Substitutions in a minibinder against a Venturia protein

The target is an aminoglycoside phosphotransferase domain-containing protein from Venturia.

Target sequence: MKSLRGIHMPFMLGGRTFNATGLQFDQNRPVFKLDINYTKFDKFLRFVCRRLSQWLSPTWIQPVLLLLGPRLLLPDTVILKQRVEKDWRTMTAFDNEEKTYTMYQRLQGSLMPYCYGKAFCGTIPALIFSQARGKALLELTSEERVRALPAIQEGYEKLSEVGLVHGDPRLDHVFYDTESKRVMFIDFDLAMPEEGVRASRFTNDGEWYDLRNELLESVNGH

Starting binder sequence: MTTTITPDIAGRRIRVTYEPDPDSSDDERDRRYRFSAPGFPPVVLGARGSLRKFLLLLRIALQ

Predicted structure:
């Protein structure tokens, strides 16, 4: 088994401390992919609860879930994104991302990752997310990029239906899953609700066209 | 040279100024701009799409 090489990064979420290790995606951004080091007791509880949940009604399981909370809900691997405490810009962006996930909880797991809440690395706030499924558009082959286009367009249409604008369309902020043929958006720090479906659709159409042109740049000679 | 615009942001007319960052490279790819608005400390952003990003940040901050 390969040993995990990286940073030990404990964090506190929901009043509980988690020990985790992992790697920073980019040395310029405090965004980490972390494997949570559950204790043997935690592993046992998670195993038992998952087995029992198949056999018991939700009413019997809910009190256990409330007691264990994050221990049961967090996957083994999470994305941790620390607040960049450089200036008003970076702090405003962090708060806006937290707000966006809170406002659009029904999109979590489909158009955006799950957000498990605000954590703390020492005194530094962070947000904890699930991993996006699939690959970033930046990492797709030319053939995969063409196949992904209908899914990307559909993703923007769904954002428009709920009045949400992503605000920062980039090839590394959209993930395409070839199995489900769906996209997931990440990095909502410049996101905003628009008033009305029509207004959000106008802006999202522009973002869609910009992203499409960037995605096909090598093919179109741009 | 300093540029001043007065866009509508969150229902307010906000005076936004920006100028090339004096510490940035002359290379267009590395050129940065210093952006400011009343009540906000200046920030330095890269060249591509930086005005749009600053205006979005202001809109978010003023909500």
């Amino acid at each position: 088994m390969k040993s995990l090489r990286g940073i030990h990064m404990p964090f506190m979420l929901g009043g509980r401390t988690f020990n985790a290790t992992g790697l920073q995606f980019d040395q310029n951004r405090p965004v980490f992919k972390l494997d949570i080091n559950y204790t043997k007791f935690d592993k046992f509880l998670r195993f038992v609860c998952r087995r029992l949940s198949q056999w018991l009604s939700p009413t019997w399981i809910q009190p256990v879930l409330l007691l264990l909370g994050p221990r049961l809900l967090l996957p083994d691997t999470v994305i941790l994104k620390q607040r960049v405490e450089k200036d008003w810009r970076t702090m405003t962006a962090f708060d806006n991302e937290e707000k966006t996930y809170t406002m659009y909880q029904r999109l979590q797991g489909s158009l955006m990752p799950y957000c498990y809440g605000k954590a703390f690395c020492g005194t530094i706030p962070a947000l904890i997310f699930s991993q996006a499924r699939g690959k970033a558009l930046l990492e797709l082959t030319s053939e995969e990029r063409v196949r992904a286009l209908p899914a990307i367009q559909e993703g923007y249409e769904k954002l428009s239906e709920v009045g949400l604008v992503h605000g920062d369309p980039r090839l590394d902020h959209v993930f395409y899953d070839t199995e489900s043929k769906r996209v997931m958006f990440i990095d909502f720090d410049l996101a905003m609700p628009e008033e009305g479906v029509r207004a959000s659709r106008f802006t999202n159409d522009g973002e869609w066209y910009d992203l499409r042109n960037e995605l096909l740049e090598s093919v179109n000679g741009h | 040279m300093t540029t001043t615009i007065t866009p509508d942001i969150a229902g307010r007319r906000i005076r936004v100024t920006y100028e090339p960052d004096p510490d940035s490279s002359d290379d267009e790819r590395d050129r940065r701009y210093r952006f400011s608005a009343p009540g906000f400390p200046p920030v330095v952003l890269g060249a591509r799409g930086s005005l749009r990003k600053f205006l979005l940040l202001l809109r978010i901050a003023l909500q």

Every structure and binding effect described here is computed, and none has been measured.

Does I to A at position 60 strengthen, weaken or preserve binding? This isoleucine on the binder's helix rests against target T92, N96, L190 and M192.

It preserves binding, by this estimate, and the starting design remains the current lead. Alanine reaches only N96, while binder V44 gains a backbone hydrogen bond to target R89, which may offset the lost packing.

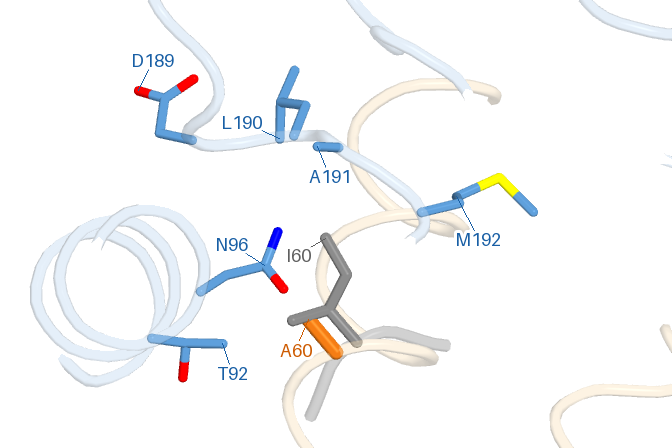
I to A at position 60, with the old side chain gray, the new one orange, and target residues including T92, N96, L190 and M192 blue. In every panel, a dashed line is a polar contact in that particular model; the text goes by what most predictions agree on, which may be fewer bonds.

Would K to Q at position 53, together with I to A at position 60, improve, impair or maintain binding? Binder K53, on the same helix as I60, touches target L190 and lies near the like charge of R170.

The pair is expected to impair binding and is dropped. The variant cannot be placed reliably on the target. Since the alanine alone is about neutral, suspicion falls on replacing the lysine.

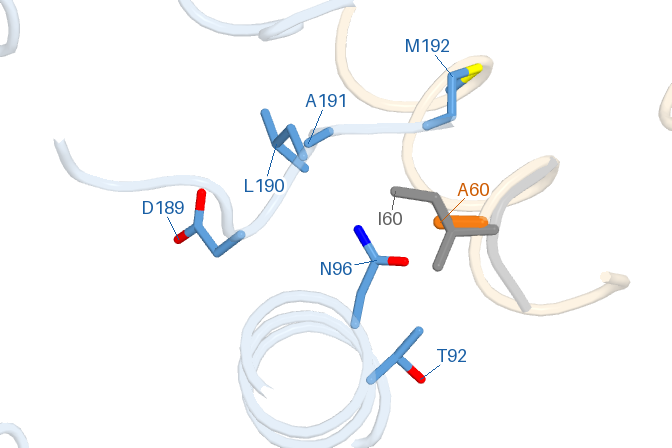
I to A at position 60 near target T92, N96, L190 and M192, with the variant overlaid on the earlier pose.

Before V to A at position 43 goes on an order sheet, does it hurt binding? The valine sits on a binder strand and leans on target W88.

Yes, predicted binding suffers, so valine stays. No dependable bound arrangement emerges. Alanine is probably too short to cover the tryptophan ring as valine does.

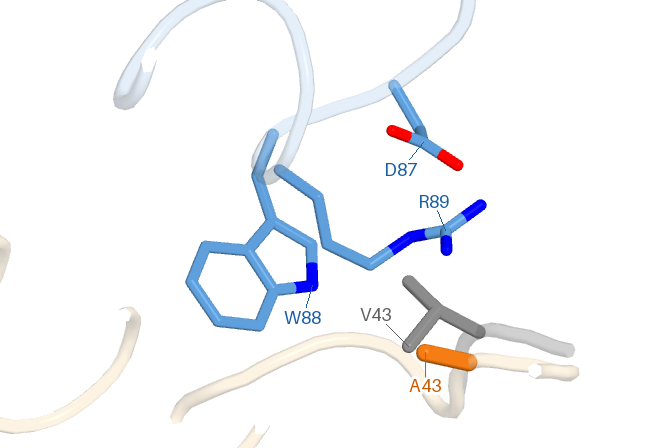
V to A at position 43 beside target D87, W88 and R89.

Does P to M at position 41 give better predicted affinity than the current lead has? This binder loop proline lies against target W88 and makes a backbone hydrogen bond to it.

No, predicted affinity is poorer, and proline is retained. The new contacts are uncertain. Proline restricts the backbone, so a flexible methionine may hold the loop less well for that hydrogen bond.

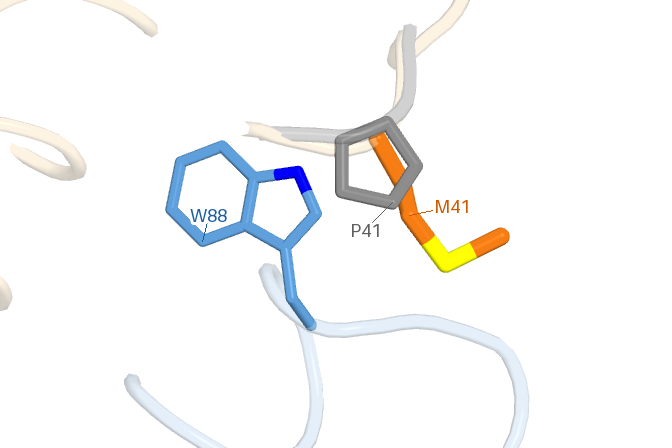
P to M at position 41 beside target W88, overlaid on the earlier pose.

What is the best estimate for K to F at position 53 with I to L at position 60: stronger, weaker or unchanged binding? Both original residues touch target L190, and I60 also meets T92, N96 and M192.

Weaker, by this estimate, and neither is kept. The model finds no convincing placement. One substitution removes a charge and the other moves a side-chain branch, and this step cannot separate their effects.

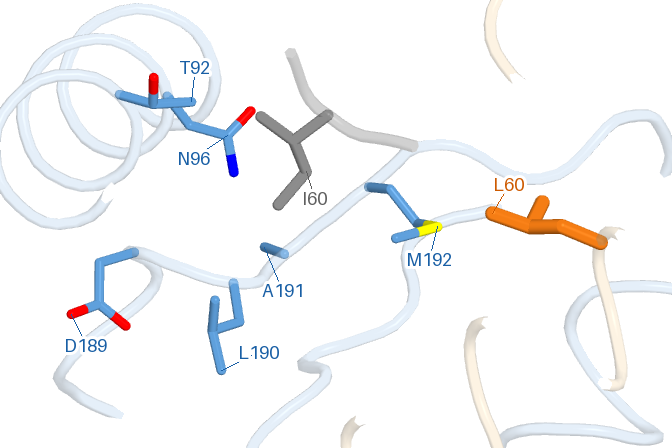
I to L at position 60 near target T92, N96, L190 and M192, with the variant overlaid on the earlier pose.

Is L to F at position 56 likely to improve, impair or maintain binding? This leucine on the binder's helix contacts target M192.

It is predicted to impair binding, leaving the current lead unchanged. How the variant would sit is unclear, but a rigid aromatic ring may be too bulky for the space leucine fills.

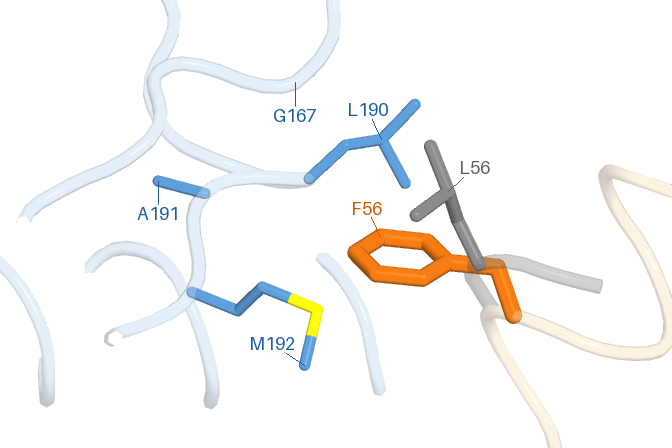
L to F at position 56 among target G167, L190, A191 and M192.

Would ordering the binder with F to R at position 40 cost any binding? The loop phenylalanine rests on target W88.

No, it is predicted to help, and this variant becomes the current lead. Arginine still lies against W88. Binder V43 gains contact with target R89, binder L57 trades target L190 for T92, and binder L58 leaves W88. Arginine's flat, charged end can pair favorably with an aromatic ring, which may explain the gain, though the shifted packing could also contribute.

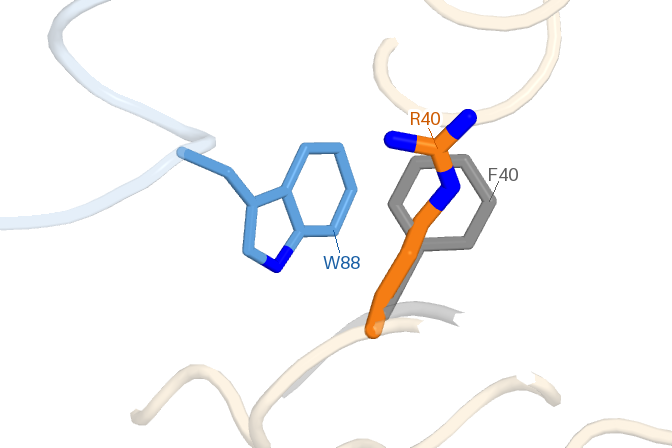
F to R at position 40 beside target W88.

With R40 in place, does L to F at position 56 give better modelled affinity? In the current lead, the leucine touches target G167, L190 and M192.

No, computed affinity is poorer, so leucine stays. Again there is no trustworthy bound structure. The same result in two backgrounds suggests that this patch suits leucine's size and shape better than a ring.

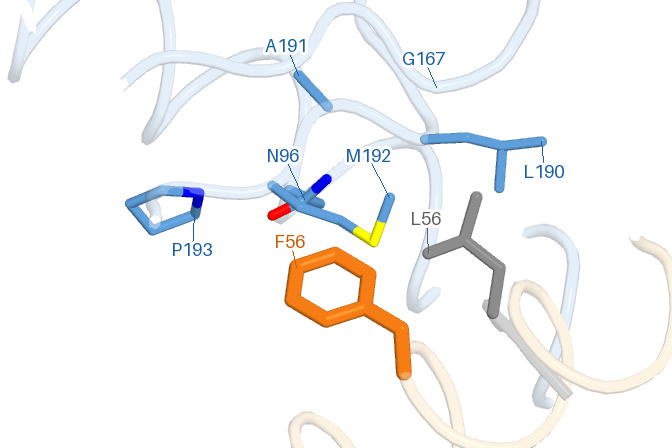
L to F at position 56 with target residues including G167, L190 and M192.

Do L to F at position 45 and G to N at position 49 together strengthen, weaken or preserve binding? Binder L45, on a strand, meets target R89, while G49, in a loop, has no lasting target contact.

They strengthen it, by this estimate, and both enter the current lead. F45 lies against R89, N49 makes no stable contact, and binder K53 picks up contact with target L190. The ring may favor arginine's positive charge, or asparagine may steady the loop, but neither substitution can be credited alone.

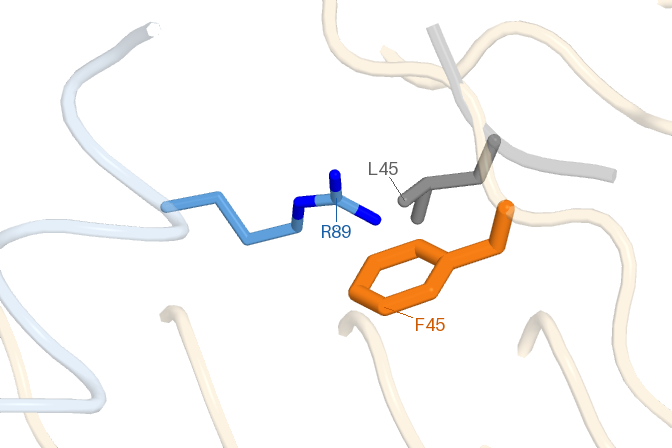
L to F at position 45 beside target R89.

Should I to N at position 60 be expected to improve, impair or maintain binding? The isoleucine is nestled among target T92, N96, L190 and M192.

It is expected to impair binding severely and is set aside. Asparagine touches and hydrogen bonds to N96 but gives up the other partners. Binder R59 loses its salt bridge to target E194, although binder A61 gains target T92 and binder K53 is no longer close to target R170. The hydrogen bond apparently cannot repay the cost of a polar amide beside nonpolar L190 and M192.

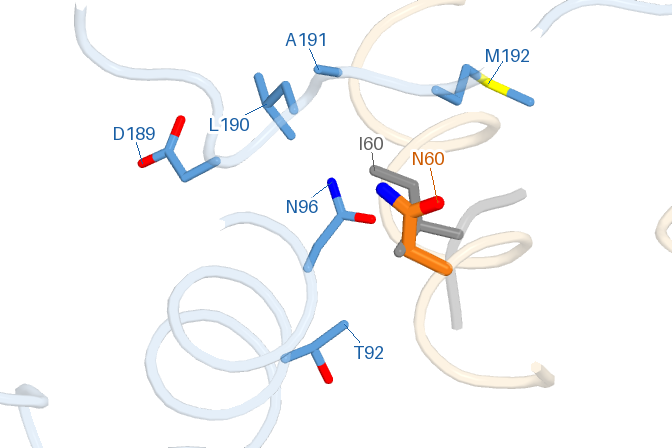
I to N at position 60 among target T92, N96, L190 and M192.

Before P to L at position 20 is ordered, does it hurt binding? This proline lies on a binder strand with no persistent target contact.

No, it helps in the prediction and is carried forward. Leucine makes no stable contact either, so the contacts do not explain the gain. One possibility is a more regular strand, since leucine supplies the backbone NH that proline lacks.

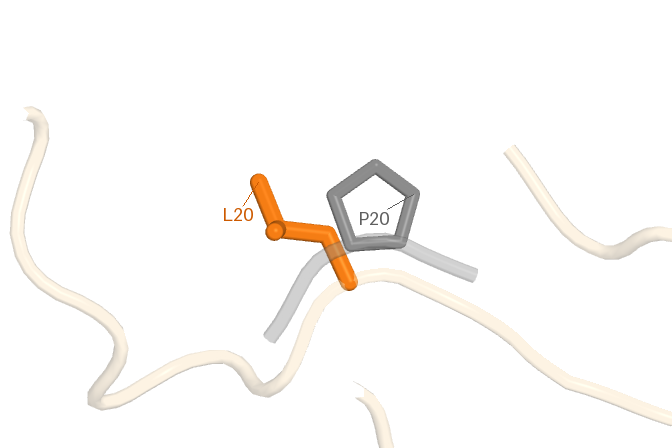
P to L at position 20, with no target residue near enough to be drawn.

Does F to R at position 54 offer better computed affinity than the current lead? This phenylalanine on the binder's helix presses against target W88.

No, predicted affinity is far poorer, and phenylalanine stays. The variant has no well-defined position on the target. Arginine suits loop position 40 beside the same tryptophan, but this helix site may be more enclosed and less able to accommodate a charge.

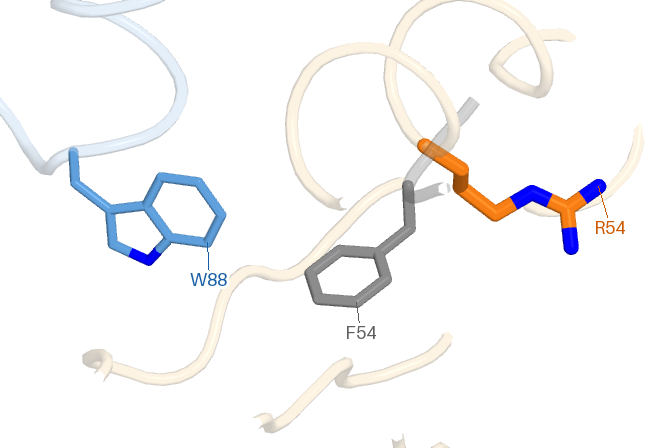
F to R at position 54 beside target W88, overlaid on the earlier pose.

At a best estimate, does K to L at position 53 strengthen, weaken or preserve binding? The lysine now forms a salt bridge with target D168, touches L190 and sits near R170.

It weakens binding greatly, by this estimate, so lysine is kept. No new contacts can be assigned with confidence. Every variant lacking this lysine fares worse, suggesting that its long, charged side chain is useful despite the nearby positive R170.

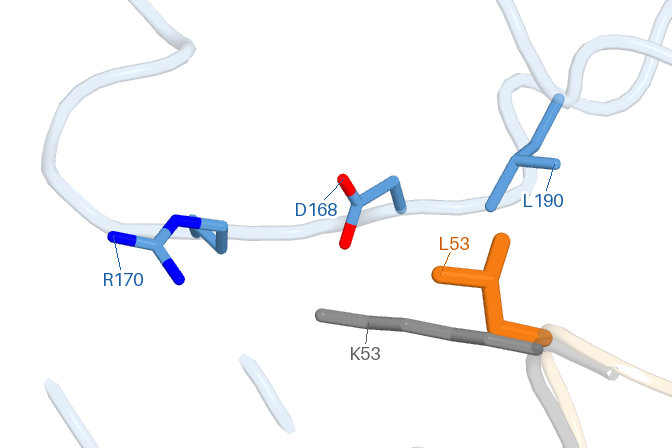
K to L at position 53 near target D168, R170 and L190, overlaid on the earlier pose.

Is R to P at position 48 expected to improve, impair or maintain binding? This binder loop arginine forms a salt bridge with target E214.

It is predicted to improve binding and joins the current lead. Proline has no lasting target contact, and binder K53 also loses its bridge to target D168, so the contacts offer no explanation. Proline may stiffen the loop in a useful shape that outweighs the lost salt bridges.

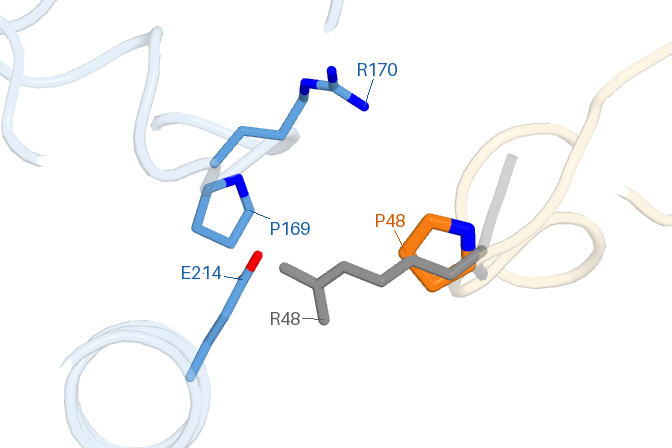
R to P at position 48 with target P169, R170 and E214.

If E to P at position 28 goes on the order sheet, does binding suffer? The glutamate occupies a binder loop and has no consistent partner on the target.

No, it is predicted to be essentially neutral, and the current lead keeps glutamate. Proline finds no partner either, and stiffening this loop seems to matter little.

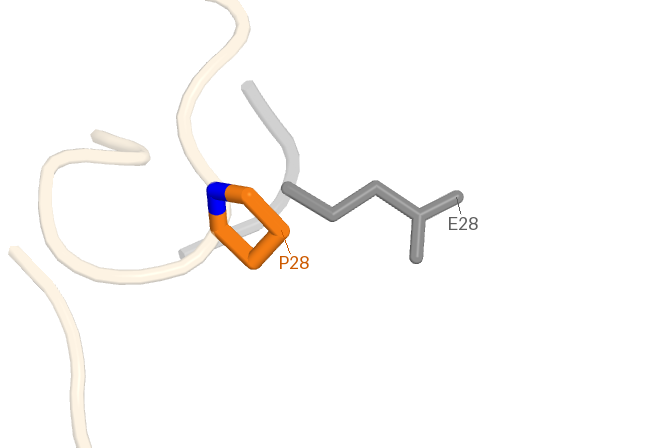
E to P at position 28, with no target residue close enough to show.

Does I to L at position 60, on its own, give better predicted affinity than the current lead has? Here the isoleucine contacts target N96, L190 and M192.

No, modelled affinity is far poorer, and isoleucine stays. Leucine touches the same residues. Binder K53 regains its bridge to target D168 and binder L56 gains target M192, but binder R59 loses its bridge to target E194, as it does with asparagine at 60. Since alanine is tolerated in the starting design, fit probably matters more than bulk: leucine's different branching may nudge the helix.

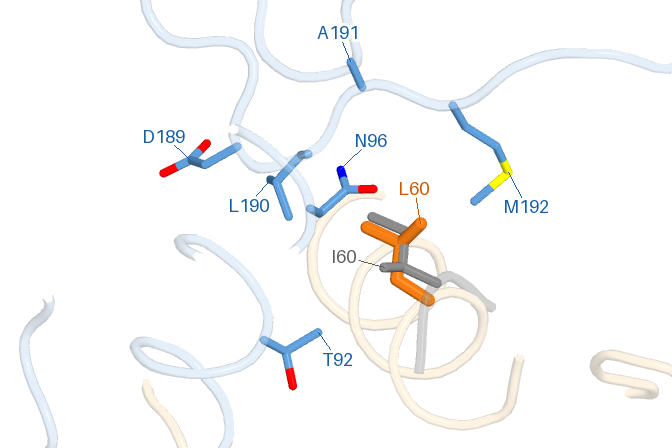
I to L at position 60 among target T92, N96, L190 and M192.

Which design comes out best overall? It carries P to L at position 20, F to R at 40, L to F at 45, R to P at 48 and G to N at 49. It is predicted to bind far better than the start, with a confidently modelled interface.

Final binder sequence: MTTTITPDIAGRRIRVTYELDPDSSDDERDRRYRFSAPGRPPVVFGAPNSLRKFLLLLRIALQ

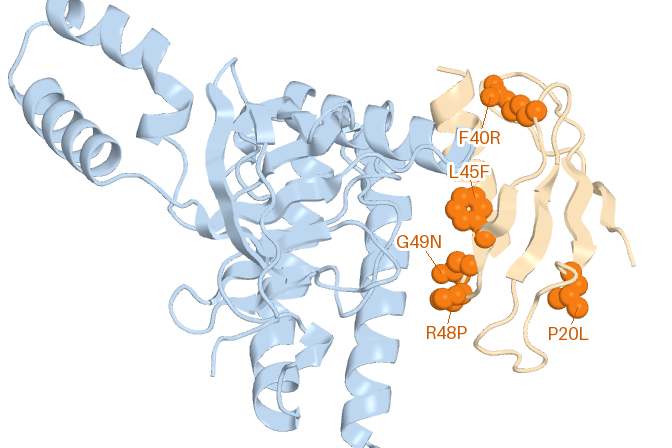
The whole final complex, with the target pale blue, the binder pale orange and side chains that differ from the start as orange spheres.

What does this target want from a binder? The predictions favor surrounding target W88 with arginine at binder position 40, proline at 41, valine at 43 and phenylalanine at 54, alongside L57 and A61. Target R89 takes a backbone hydrogen bond from binder V44 and lies against F45, which is favored as a pair with N49. Leucine at 20 and proline at 48 appear to help indirectly.

Along the binder's helix, the predictions favor lysine at 53, leucine at 56 and isoleucine at 60, facing the patch formed by target N96, G167, L190 and M192. Binder R52 and R59 add salt bridges to target E207 and E194, respectively, though neither is varied here. The predictions argue against methionine at 41, alanine at 43, replacing the lysine at 53, arginine at 54, phenylalanine at 56, and asparagine or even the similar-looking leucine at 60.